# Antibody variants against a spotted fever group ankyrin repeat protein

The target was an ankyrin repeat domain-containing protein from the spotted fever group.

Target sequence: MTVFHTALTAQHFDIAAFLIENGADPNYVTGDNMTYLEICTFLYLNIAMVTKLFAYGANPDILDPDGQMVRQGSNL

Starting Fv, with heavy (HC) and light (LC) chains each numbered sequentially: VH: EVQLVESGGGLVQPGGSLRLSCAASGYTYRHYSMNWVRQAPGKGLEWVGDIHPALGFINYNQNFKDRFTISRDKSKNTAYLQMNSLRAEDTAVYYCARFTHNIVINLFRAYWGQGTLVTVSS VL: DIQMTQSPSSLSASVGDRVTITCRASESISEEDHNFLNWFQQKPGKAPKLLIYSASNLESGVPSRFSGSGSGTDFTLTISSLQPEDFATYYCHQNYNGLYAFGQGTKVEIK

Computed backbone of the complex, before any changes:
């Protein structure tokens, strides 16, 4: 359990941004097999935090790993 | 094609309890929320809360948090709304709605069921 | 909590009229270039239907006479030439930070 994980789940985004800037792993996988990019993209809808995660190397492929969003079109 | 069907509505006495179900069918993208929205007769839409099945998070409108519980059946594509301590003011059509968000690509989609009527009356 | 206030609460209009509905948020629901404001249409006895998302993007299949604009706290839905099928109630909806609220609705009636 990282300090970054705690900050993000408590929605302390200023602290989370600071930690990612100072070496926290943007690709960390939680015990529930989720990434911070997924949580910020689909749950929090926090574009600033998503931008920060990308800038520090978060892998965008996890957001649509099988191309389902592209293939499903109108069924999304 | 995505379809949402609410069930479990009906007549209930004040102080009673009722569980609503929302069954989804059709192809479903992994990241969506299943929302409960109610509408009292002649009134506007009121968001009750949602569940994000892939992420496991549940959010509530604070006005309902002490009496209503949202849950899901992991073995089915079904969400539930458990309503306790019902009052006359809870009389409404209850909709379930699937919202799909992706802030990275600026995506928002909404599918709604047809609603189920809950009447709270002696 | 962010409150959403629509204006007017109701209006009467004729086919062909330009109709404008406003929605005001109690605090900004914009971040970067993104506006967390959506518009729904609801006809009597029916479920709501998404018209516009992110303030200005038309949902697939929605006629081009519908348009949306605004940012920050002030948003507008415009119907450029009202058609018989547009008599309905319109709701704004905010999804800022994943917590949702609807405006109280604007009923558009035939004159």
């Amino acid at each position: 359990m990282t300090v970054f994980h705690t900050a993000l789940t408590a929605q302390h985004f200023d602290i989370a941004a600071f930690l990612i800037e100072n070496g926290a792993d943007p690709n960390y996988v939680t015990g529930d097999n989720m990434t911070y990019l997924e949580i910020c993209t689909f749950l929090y809808l926090n574009i600033a935090m998503v931008t920060k995660l990308f800038a520090y190397g978060a892998n965008p492929d996890i957001l649509d790993p099988d191309g389902q969003m592209v293939r499903q079109g109108s069924n999304l | 094609e995505v379809q949402l069907v609410e069930s479990g509505g009906g007549l209930v006495q004040p102080g009673g309890s009722l569980r609503l179900s929302c069954a989804a069918s059709g192809y479903t993208y992994r990241h969506y929320s299943m929302n409960w929205v109610r509408q009292a007769p002649g009134k506007g839409l009121e968001w009750v809360g949602d569940i994000h099945p892939a992420l496991g998070f549940i959010n509530y409108n604070q006005n309902f948090k002490d009496r209503f519980t949202i849950s899901r059946d992991k073995s089915k594509n079904t969400a539930y709304l458990q309503m306790n301590s019902l009052r006359a003011e809870d009389t409404a059509v209850y909709y379930c709605a699937r919202f799909t968000h992706n802030i990275v690509i600026n995506l928002f989609r909404a599918y709604w069921g047809q609603g189920t009527l809950v009447t709270v009356s002696s | 909590d962010i409150q959403m206030t629509q204006s007017p609460s109701s209006l009467s209009a004729s086919v062909g009229d330009r109709v404008t509905i406003t929605c005001r948020a109690s605090e900004s629901i914009s971040e970067e270039d993104h506006n967390f404001l959506n518009w729904f249409q609801q006809k009597p006895g029916k479920a709501p239907k998404l018209l516009i998302y992110s303030a200005s993007n038309l949902e697939s299949g929605v006629p081009s006479r519908f348009s949306g604009s605004g940012s920050g706290t002030d948003f507008t839905l415009t119907i450029s030439s009202l058609q018989p099928e547009d008599f309905a109630t319109y709701y704004c909806h905010q999804n800022y930070n994943g917590l949702y609220a609807f405006g109280q609705g604007t009923k558009v009636e035939i004159k």

All structures and binding outcomes here were computed, and none was checked by experiment.

## 1. CDR-H2

For the HC Leu55→Pro/HC Phe57→Leu variant, the predicted strength of binding persisted. HC Leu55 had packed against target Met34, Ile39 and Leu43; proline exchanged Ile39 for Asp32. HC Leu57 lost the phenylalanine's contact with target Leu43 and only grazed Tyr44. These smaller side chains appeared tolerable, and the starting design remained the running best.

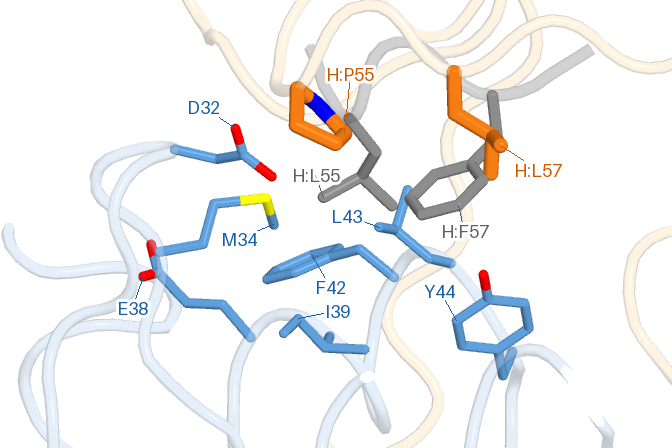
HC Leu55→Pro/HC Phe57→Leu near target Met34, Ile39, Leu43 and Tyr44, with old side chains gray, new ones orange and target residues blue. Each close-up shows one of several predicted models, with close polar atoms joined by dashes; the discussion ignores those that don't recur across predictions.

## 2. CDR-H2 and CDR-L1

Following HC His52→Phe/LC His34→Tyr, the antibody was predicted to bind more strongly. HC His52 had reached only target Leu43, whereas phenylalanine also covered Met34 and Phe42. A nonpolar ring plausibly suited this hydrophobic patch better than a polar imidazole. LC Tyr34 kept the histidine's contact with target Ile47. Neither replacement was tested alone, and both were carried into the new running best.

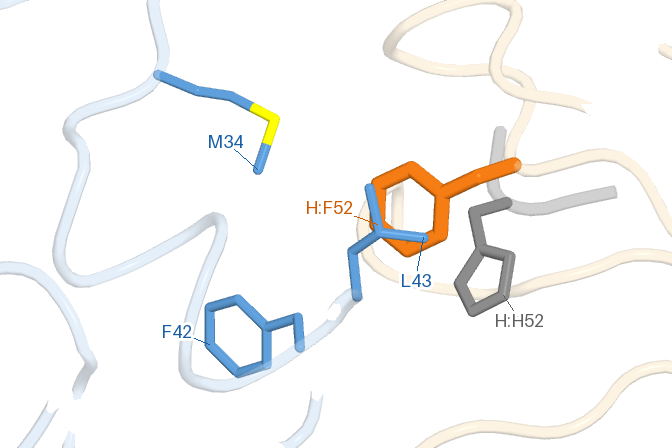
HC His52→Phe beside target Met34, Phe42 and Leu43.

## 3. CDR-H3 and CDR-L1

The prediction for HC Val104→Ile/LC Tyr34→His suggested little effect on binding. The longer HC Ile104 kept target Thr41 and Phe54, left Leu63, and reached Leu37, Val50, Val70 and Arg71. The restored LC His34 still lay against target Ile47. Wider packing brought no net gain in this pairing, so neither replacement was kept.

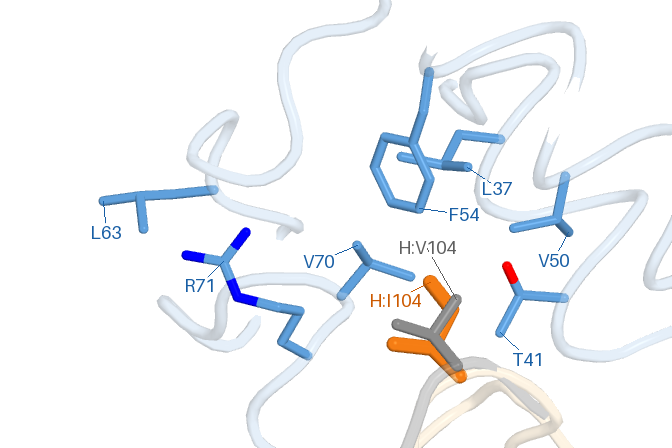
HC Val104→Ile among target Leu37, Thr41, Val50, Phe54 and Val70.

## 4. CDR-H1 and CDR-L1

The computed verdict on HC Tyr29→Leu/LC Tyr34→Phe was that binding stayed flat. HC Tyr29 had rested on target Leu76, while leucine found no stable partner. LC Phe34 met target Ile47 just as tyrosine had. Neither the HC ring nor the LC hydroxyl seemed essential, and the running best stood.

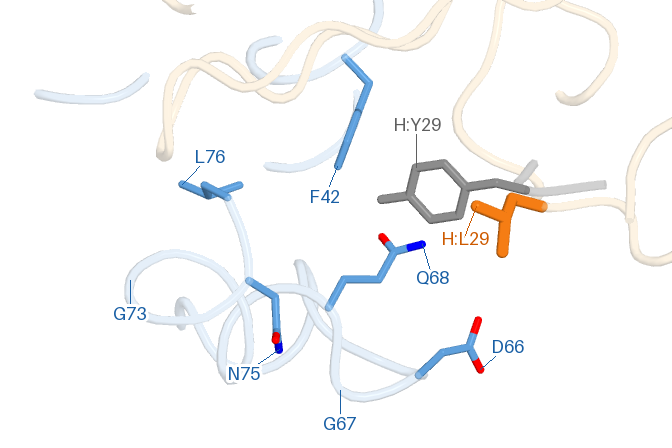
HC Tyr29→Leu near target Asn75 and Leu76.

## 5. CDR-H3

In the modelled complex, HC Thr100→Lys/HC Ile103→Trp reduced affinity sharply. HC Lys100 moved from the threonine's partner, target Leu76, to Phe42. HC Trp103 kept the isoleucine's contacts with target Thr41, Leu45 and Ile47, added Asn46 and Val50, and hydrogen-bonded to the backbone of Cys40 and Thr41.

However, the antibody shifted, and HC His101 and HC Leu107 lost target Leu45 and Leu76, respectively. The bulky indole, a charge beside hydrophobic residues, or both may have displaced the loop. The pair was discarded.

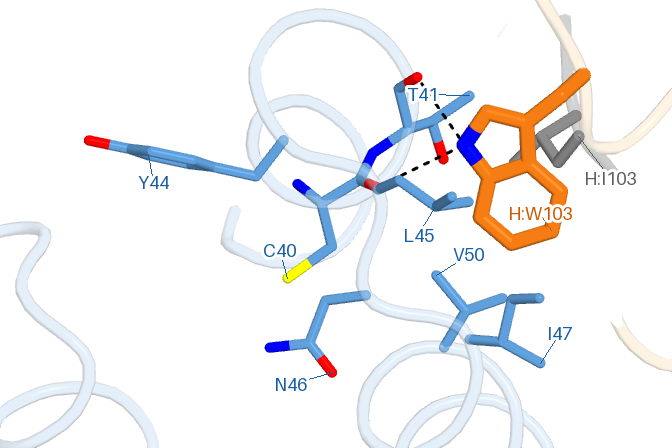
HC Ile103→Trp beside target Cys40, Thr41, Leu45 and Ile47.

## 6. CDR-H2 and CDR-H3

For the HC Ala54→Leu/HC Val104→Ile variant, the predicted strength of binding shrank. HC Ala54 had only brushed target Asp32 and Met34; leucine packed against Met34, while nearby HC Phe52 lost target Phe42. HC Ile104 again traded target Leu63 for contacts including Val50 and Val70. Since isoleucine had been tolerated in variant 3, crowding by HC Leu54 was a plausible but unproven cause. Neither replacement was kept.

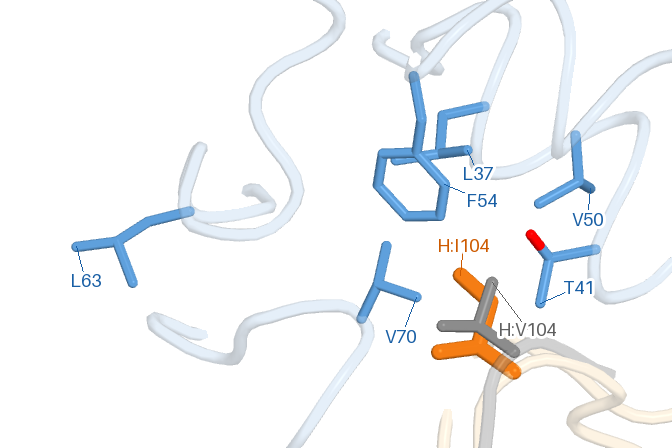
HC Val104→Ile near target Thr41, Val50, Phe54 and Val70.

## 7. CDR-H2 and CDR-L1

Following HC Phe57→Asp/LC Tyr34→Trp, the antibody was expected to bind about as strongly as before. HC Asp57 retained target Leu43 but gave up the ring's contact with Tyr44. LC Trp34, though larger, still packed only on target Ile47. Tolerance of both a charge and extra bulk suggested that these positions were not tightly enclosed. The running best was unchanged.

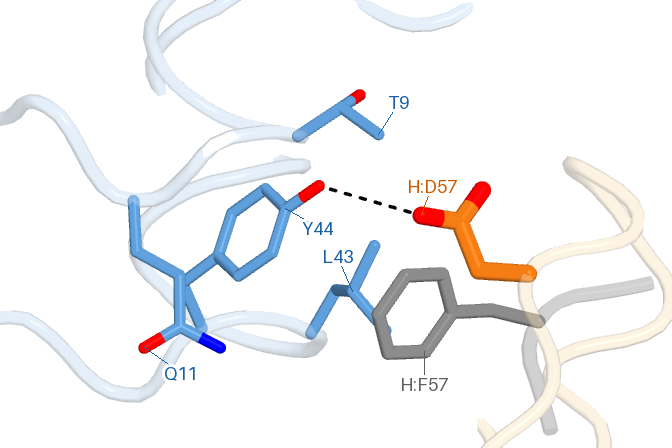
HC Phe57→Asp beside target Leu43 and Tyr44.

## 8. CDR-H1 and CDR-H3

In the prediction, HC Tyr29→His/HC His101→Ala looked neutral for binding. HC His29 preserved the contact with target Leu76, and HC Ala101 still reached target Leu45. A methyl group apparently sufficed in place of the imidazole, but the pair was not carried forward.

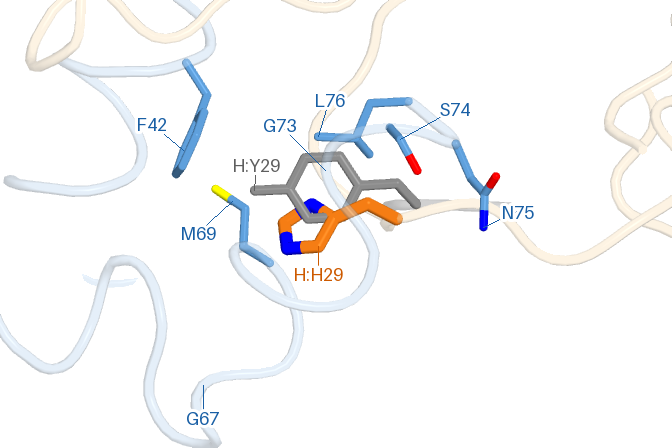
HC Tyr29→His near target Asn75 and Leu76.

## 9. CDR-H2 and CDR-H3

The call for HC Phe52→Tyr/HC Ile105→Leu was that predicted binding held level. HC Tyr52 covered target Met34, Phe42 and Leu43 as phenylalanine had, suggesting that the ring did the work and the hydroxyl added little. HC Ile105 had lacked a consistent partner, while leucine touched target Asp64, an unpromising match for a nonpolar side chain. The running best stood.

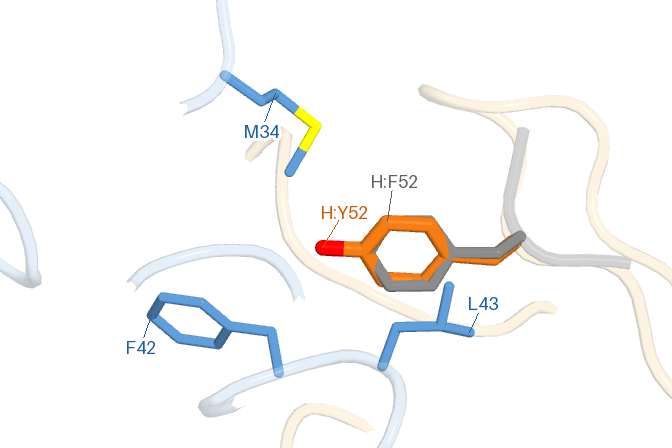
HC Phe52→Tyr against target Met34, Phe42 and Leu43.

## 10. CDR-H1 and CDR-L1

For the modelled complex, HC His31→Arg/LC Glu31→Gln was an affinity-enhancing change. HC His31 had hydrogen-bonded to target Glu38 and packed on Phe42. Arginine kept Phe42, formed salt bridges with Glu38 and Asp64, and bonded to the backbone of Gln68 and Met69. Its length and positive charge suited this acidic region.

LC Glu31 had only skimmed target Ile47 and Ala48. Glutamine, whose amide can donate hydrogen bonds as well as accept them, engaged the backbone of Leu45 and Ile47 and packed on Ile47. HC Asn102 also gained a bond to the target Val70 backbone. Either replacement could have driven the gain, and both entered the running best.

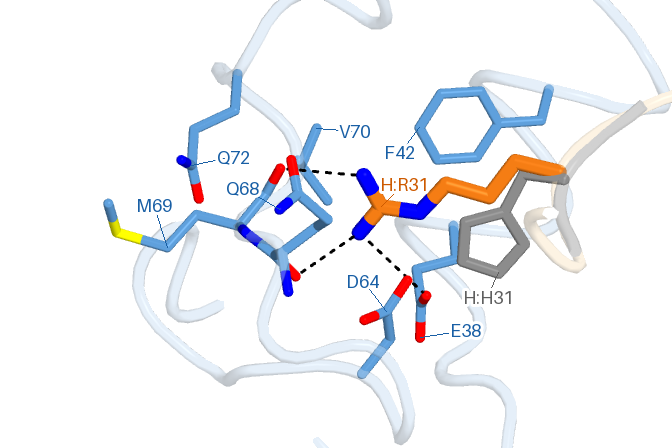
HC His31→Arg among target Glu38, Phe42, Asp64, Gln68 and Met69.

## 11. CDR-H3 and CDR-L1

For the HC Asn102→Leu/LC Gln31→Leu variant, the predicted strength of binding fell steeply. HC Asn102 had packed on target Phe42 and bonded to the Val70 backbone, while LC Gln31 had bonded to the backbone of target Leu45 and Ile47. Leucine side chains cannot form hydrogen bonds, which may explain the loss. The variant could not be placed reliably on the target, leaving its contacts unknown, and it was discarded.

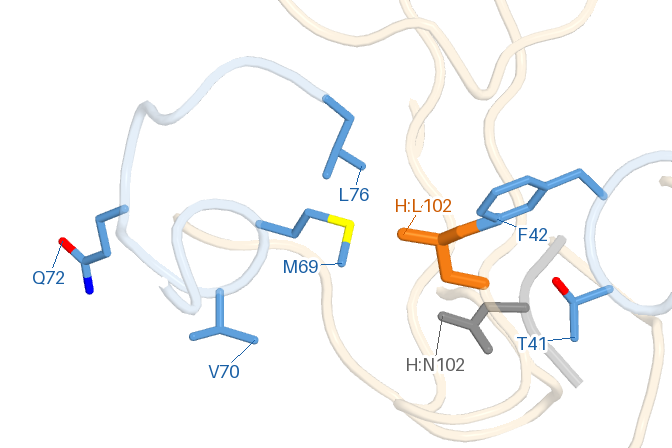
HC Asn102→Leu near target Phe42 and Val70.

## 12. CDR-H3

Following HC Asn102→Gly/HC Ile103→Val, the antibody was predicted to bind more weakly. HC Gly102 held neither target Phe42 nor Val70. HC Ile103 had spanned target Thr41, Leu45, Asn46, Ile47 and Val50, but valine kept only Thr41. The antibody moved, and HC Arg31 lost its salt bridge to target Asp64. Lost packing and glycine's flexibility may both have loosened the loop, and the running best was retained.

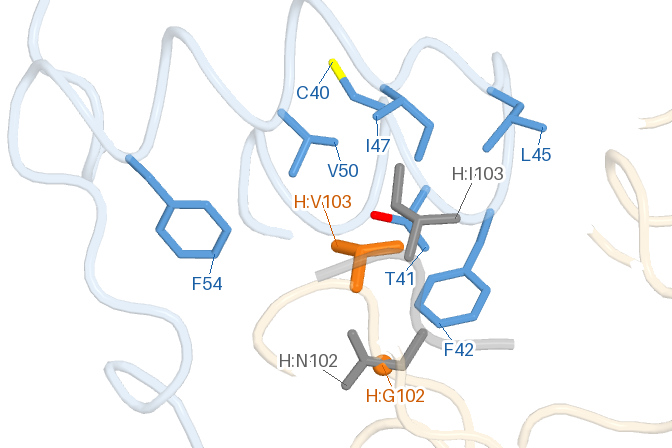
HC Asn102→Gly/HC Ile103→Val near target Thr41, Phe42, Leu45 and Ile47.

## 13. CDR-H3

The model of HC Ile103→Thr/HC Leu107→Lys pointed to essentially unchanged binding. HC Thr103 lost target Asn46 and Val50, kept Leu45 and Ile47, and hydrogen-bonded to the Thr41 backbone. HC Lys107 gave up the leucine's contact with target Gly73. Threonine is about the size of valine, so either its hydroxyl compensated or the loss in variant 12 owed more to removing HC Asn102. Neither replacement was kept.

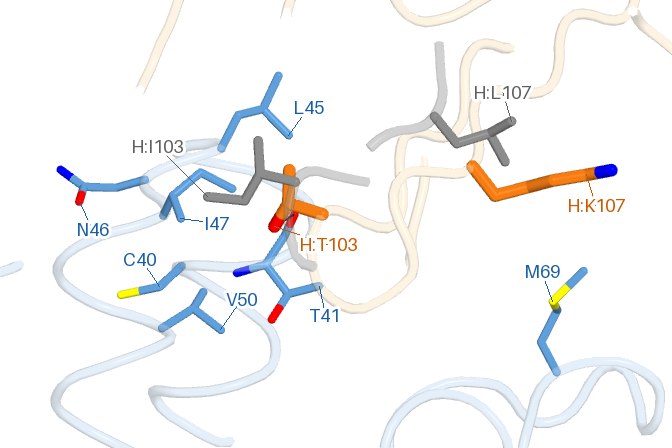
HC Ile103→Thr/HC Leu107→Lys, with target Thr41, Leu45 and Ile47.

## 14. CDR-H2

The computed verdict on HC Leu55→Val/HC Phe57→Tyr was no real change in binding. The shorter HC Val55 kept target Asp32 and Met34 but no longer reached Ile39. HC Tyr57 added target Thr9 to Leu43 and Tyr44. Both positions again seemed permissive, and the running best stood.

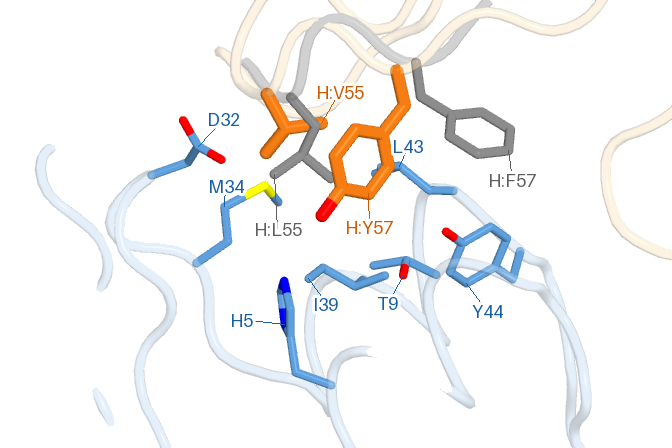
HC Leu55→Val/HC Phe57→Tyr near target Thr9, Met34, Ile39, Leu43 and Tyr44.

## 15. CDR-H1 and CDR-H3

For the modelled complex, HC Tyr29→Trp/HC Ile105→Leu was an affinity-neutral change. HC Trp29 lost target Leu76 without finding another lasting contact. HC Leu105 kept the isoleucine's packing on target Arg71 and added Gln72. Reshaping a nonpolar side chain beside these polar residues apparently offered little, and the pair was set aside.

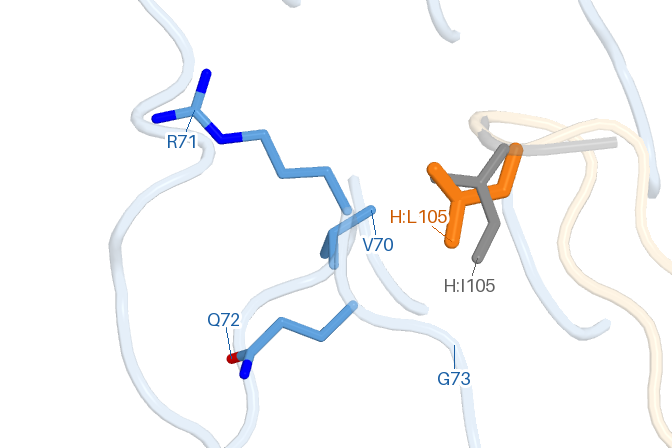
HC Ile105→Leu beside target Arg71 and Gln72.

## 16. CDR-H1 and CDR-L1

For the HC Thr28→Phe/LC Tyr34→Leu variant, the predicted strength of binding held steady. HC Thr28 had grazed target Asp66, and phenylalanine made no stable contact. LC Leu34 still packed on target Ile47, so a ring seemed unnecessary there. HC Arg31 lost its bonds to target Asp64 and Gln68, and the contacts did not explain why this cost so little. The running best stood.

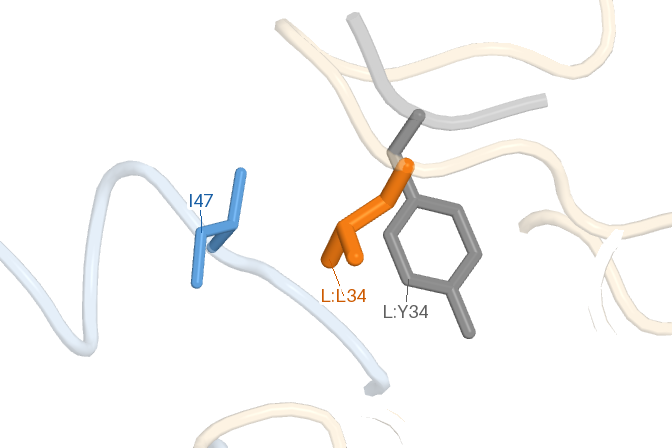
LC Tyr34→Leu against target Ile47.

## 17. CDR-H1 and CDR-H3

Following HC Tyr27→Arg/HC Val104→Ile, the antibody was predicted to bind more strongly. HC Arg27 gave up the tyrosine's packing on target Leu76 and only just reached Asp66. HC Ile104 added target Val50 to Thr41, Phe54, Val70 and Arg71, and HC Ile103 gained a backbone-to-backbone hydrogen bond with target Thr41.

Fuller packing or attraction to the acidic target loop may have helped. Isoleucine had brought no net gain in variants 3 and 6, so it could not be credited alone. Both replacements joined the running best.

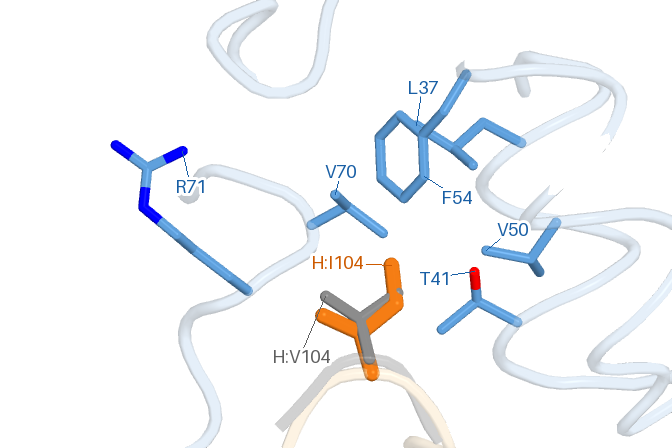
HC Val104→Ile among target Thr41, Val50, Phe54, Val70 and Arg71.

## 18. CDR-H2 and CDR-H3

The prediction for HC Leu55→Phe/HC Leu107→Val suggested that binding was little altered. HC Phe55 kept target Met34 and exchanged Asp32 and Ile39 for Glu38 and Leu43. HC Val107 brushed target Ser74 instead of Gly73. HC Arg30 gained a salt bridge to target Glu38, while HC Phe52 lost target Met34. Gains and losses may have cancelled, and neither replacement was kept.

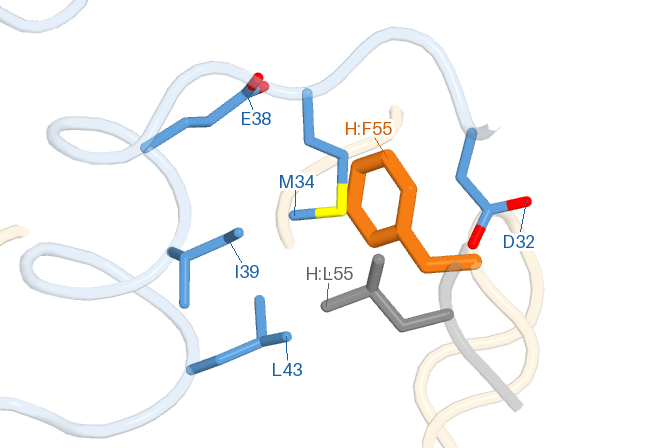
HC Leu55→Phe near target Asp32, Met34, Glu38, Ile39 and Leu43.

## What this target wants from a binder

Variant 17 was the best design overall, with a confidently modelled interface and far better predicted binding than the start. It carried HC Tyr27→Arg/HC His31→Arg/HC His52→Phe/HC Val104→Ile/LC Glu31→Gln/LC His34→Tyr.

Final sequences: VH: EVQLVESGGGLVQPGGSLRLSCAASGRTYRRYSMNWVRQAPGKGLEWVGDIFPALGFINYNQNFKDRFTISRDKSKNTAYLQMNSLRAEDTAVYYCARFTHNIIINLFRAYWGQGTLVTVSS VL: DIQMTQSPSSLSASVGDRVTITCRASESISQEDYNFLNWFQQKPGKAPKLLIYSASNLESGVPSRFSGSGSGTDFTLTISSLQPEDFATYYCHQNYNGLYAFGQGTKVEIK

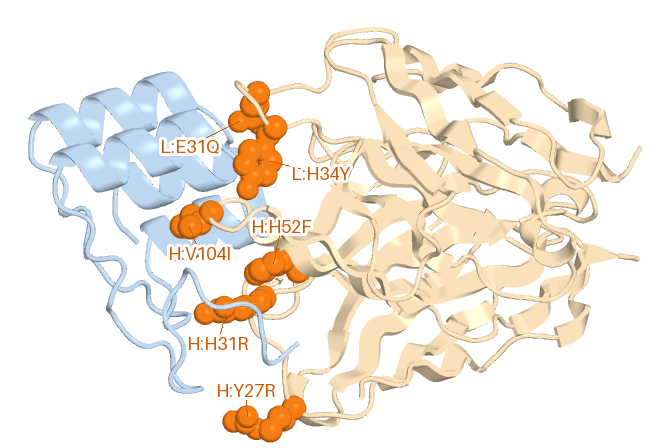
The whole final complex, with the target pale blue, the binder pale orange and side chains that differ from the start as orange spheres.

The predictions favored hydrophobic packing supported by well-placed polar groups, although paired replacements left individual contributions uncertain. CDR-H3 formed the center: HC Asn102 bonded to the target Val70 backbone, HC Ile103 or a threonine lay against target Thr41, Leu45 and Ile47, and a branched aliphatic residue at HC 104 met target Phe54 and Val70. Around it, the predictions favored phenylalanine or tyrosine at HC 52 over target Met34, Phe42 and Leu43, arginine at HC 31 toward target Asp64 and the nearby backbone, and glutamine at LC 31 for the backbone of target Leu45 and Ile47. Arginine at HC 27 was also part of a favored pair, despite making little contact.

HC 29, 55, 57 and 107 and LC 34 accepted varied side chains with little predicted effect. The combinations to avoid were those that removed the HC Asn102 amide along with LC Gln31 or HC Ile103, paired lysine at HC 100 with tryptophan at HC 103, or enlarged HC Ala54 alongside HC Ile104.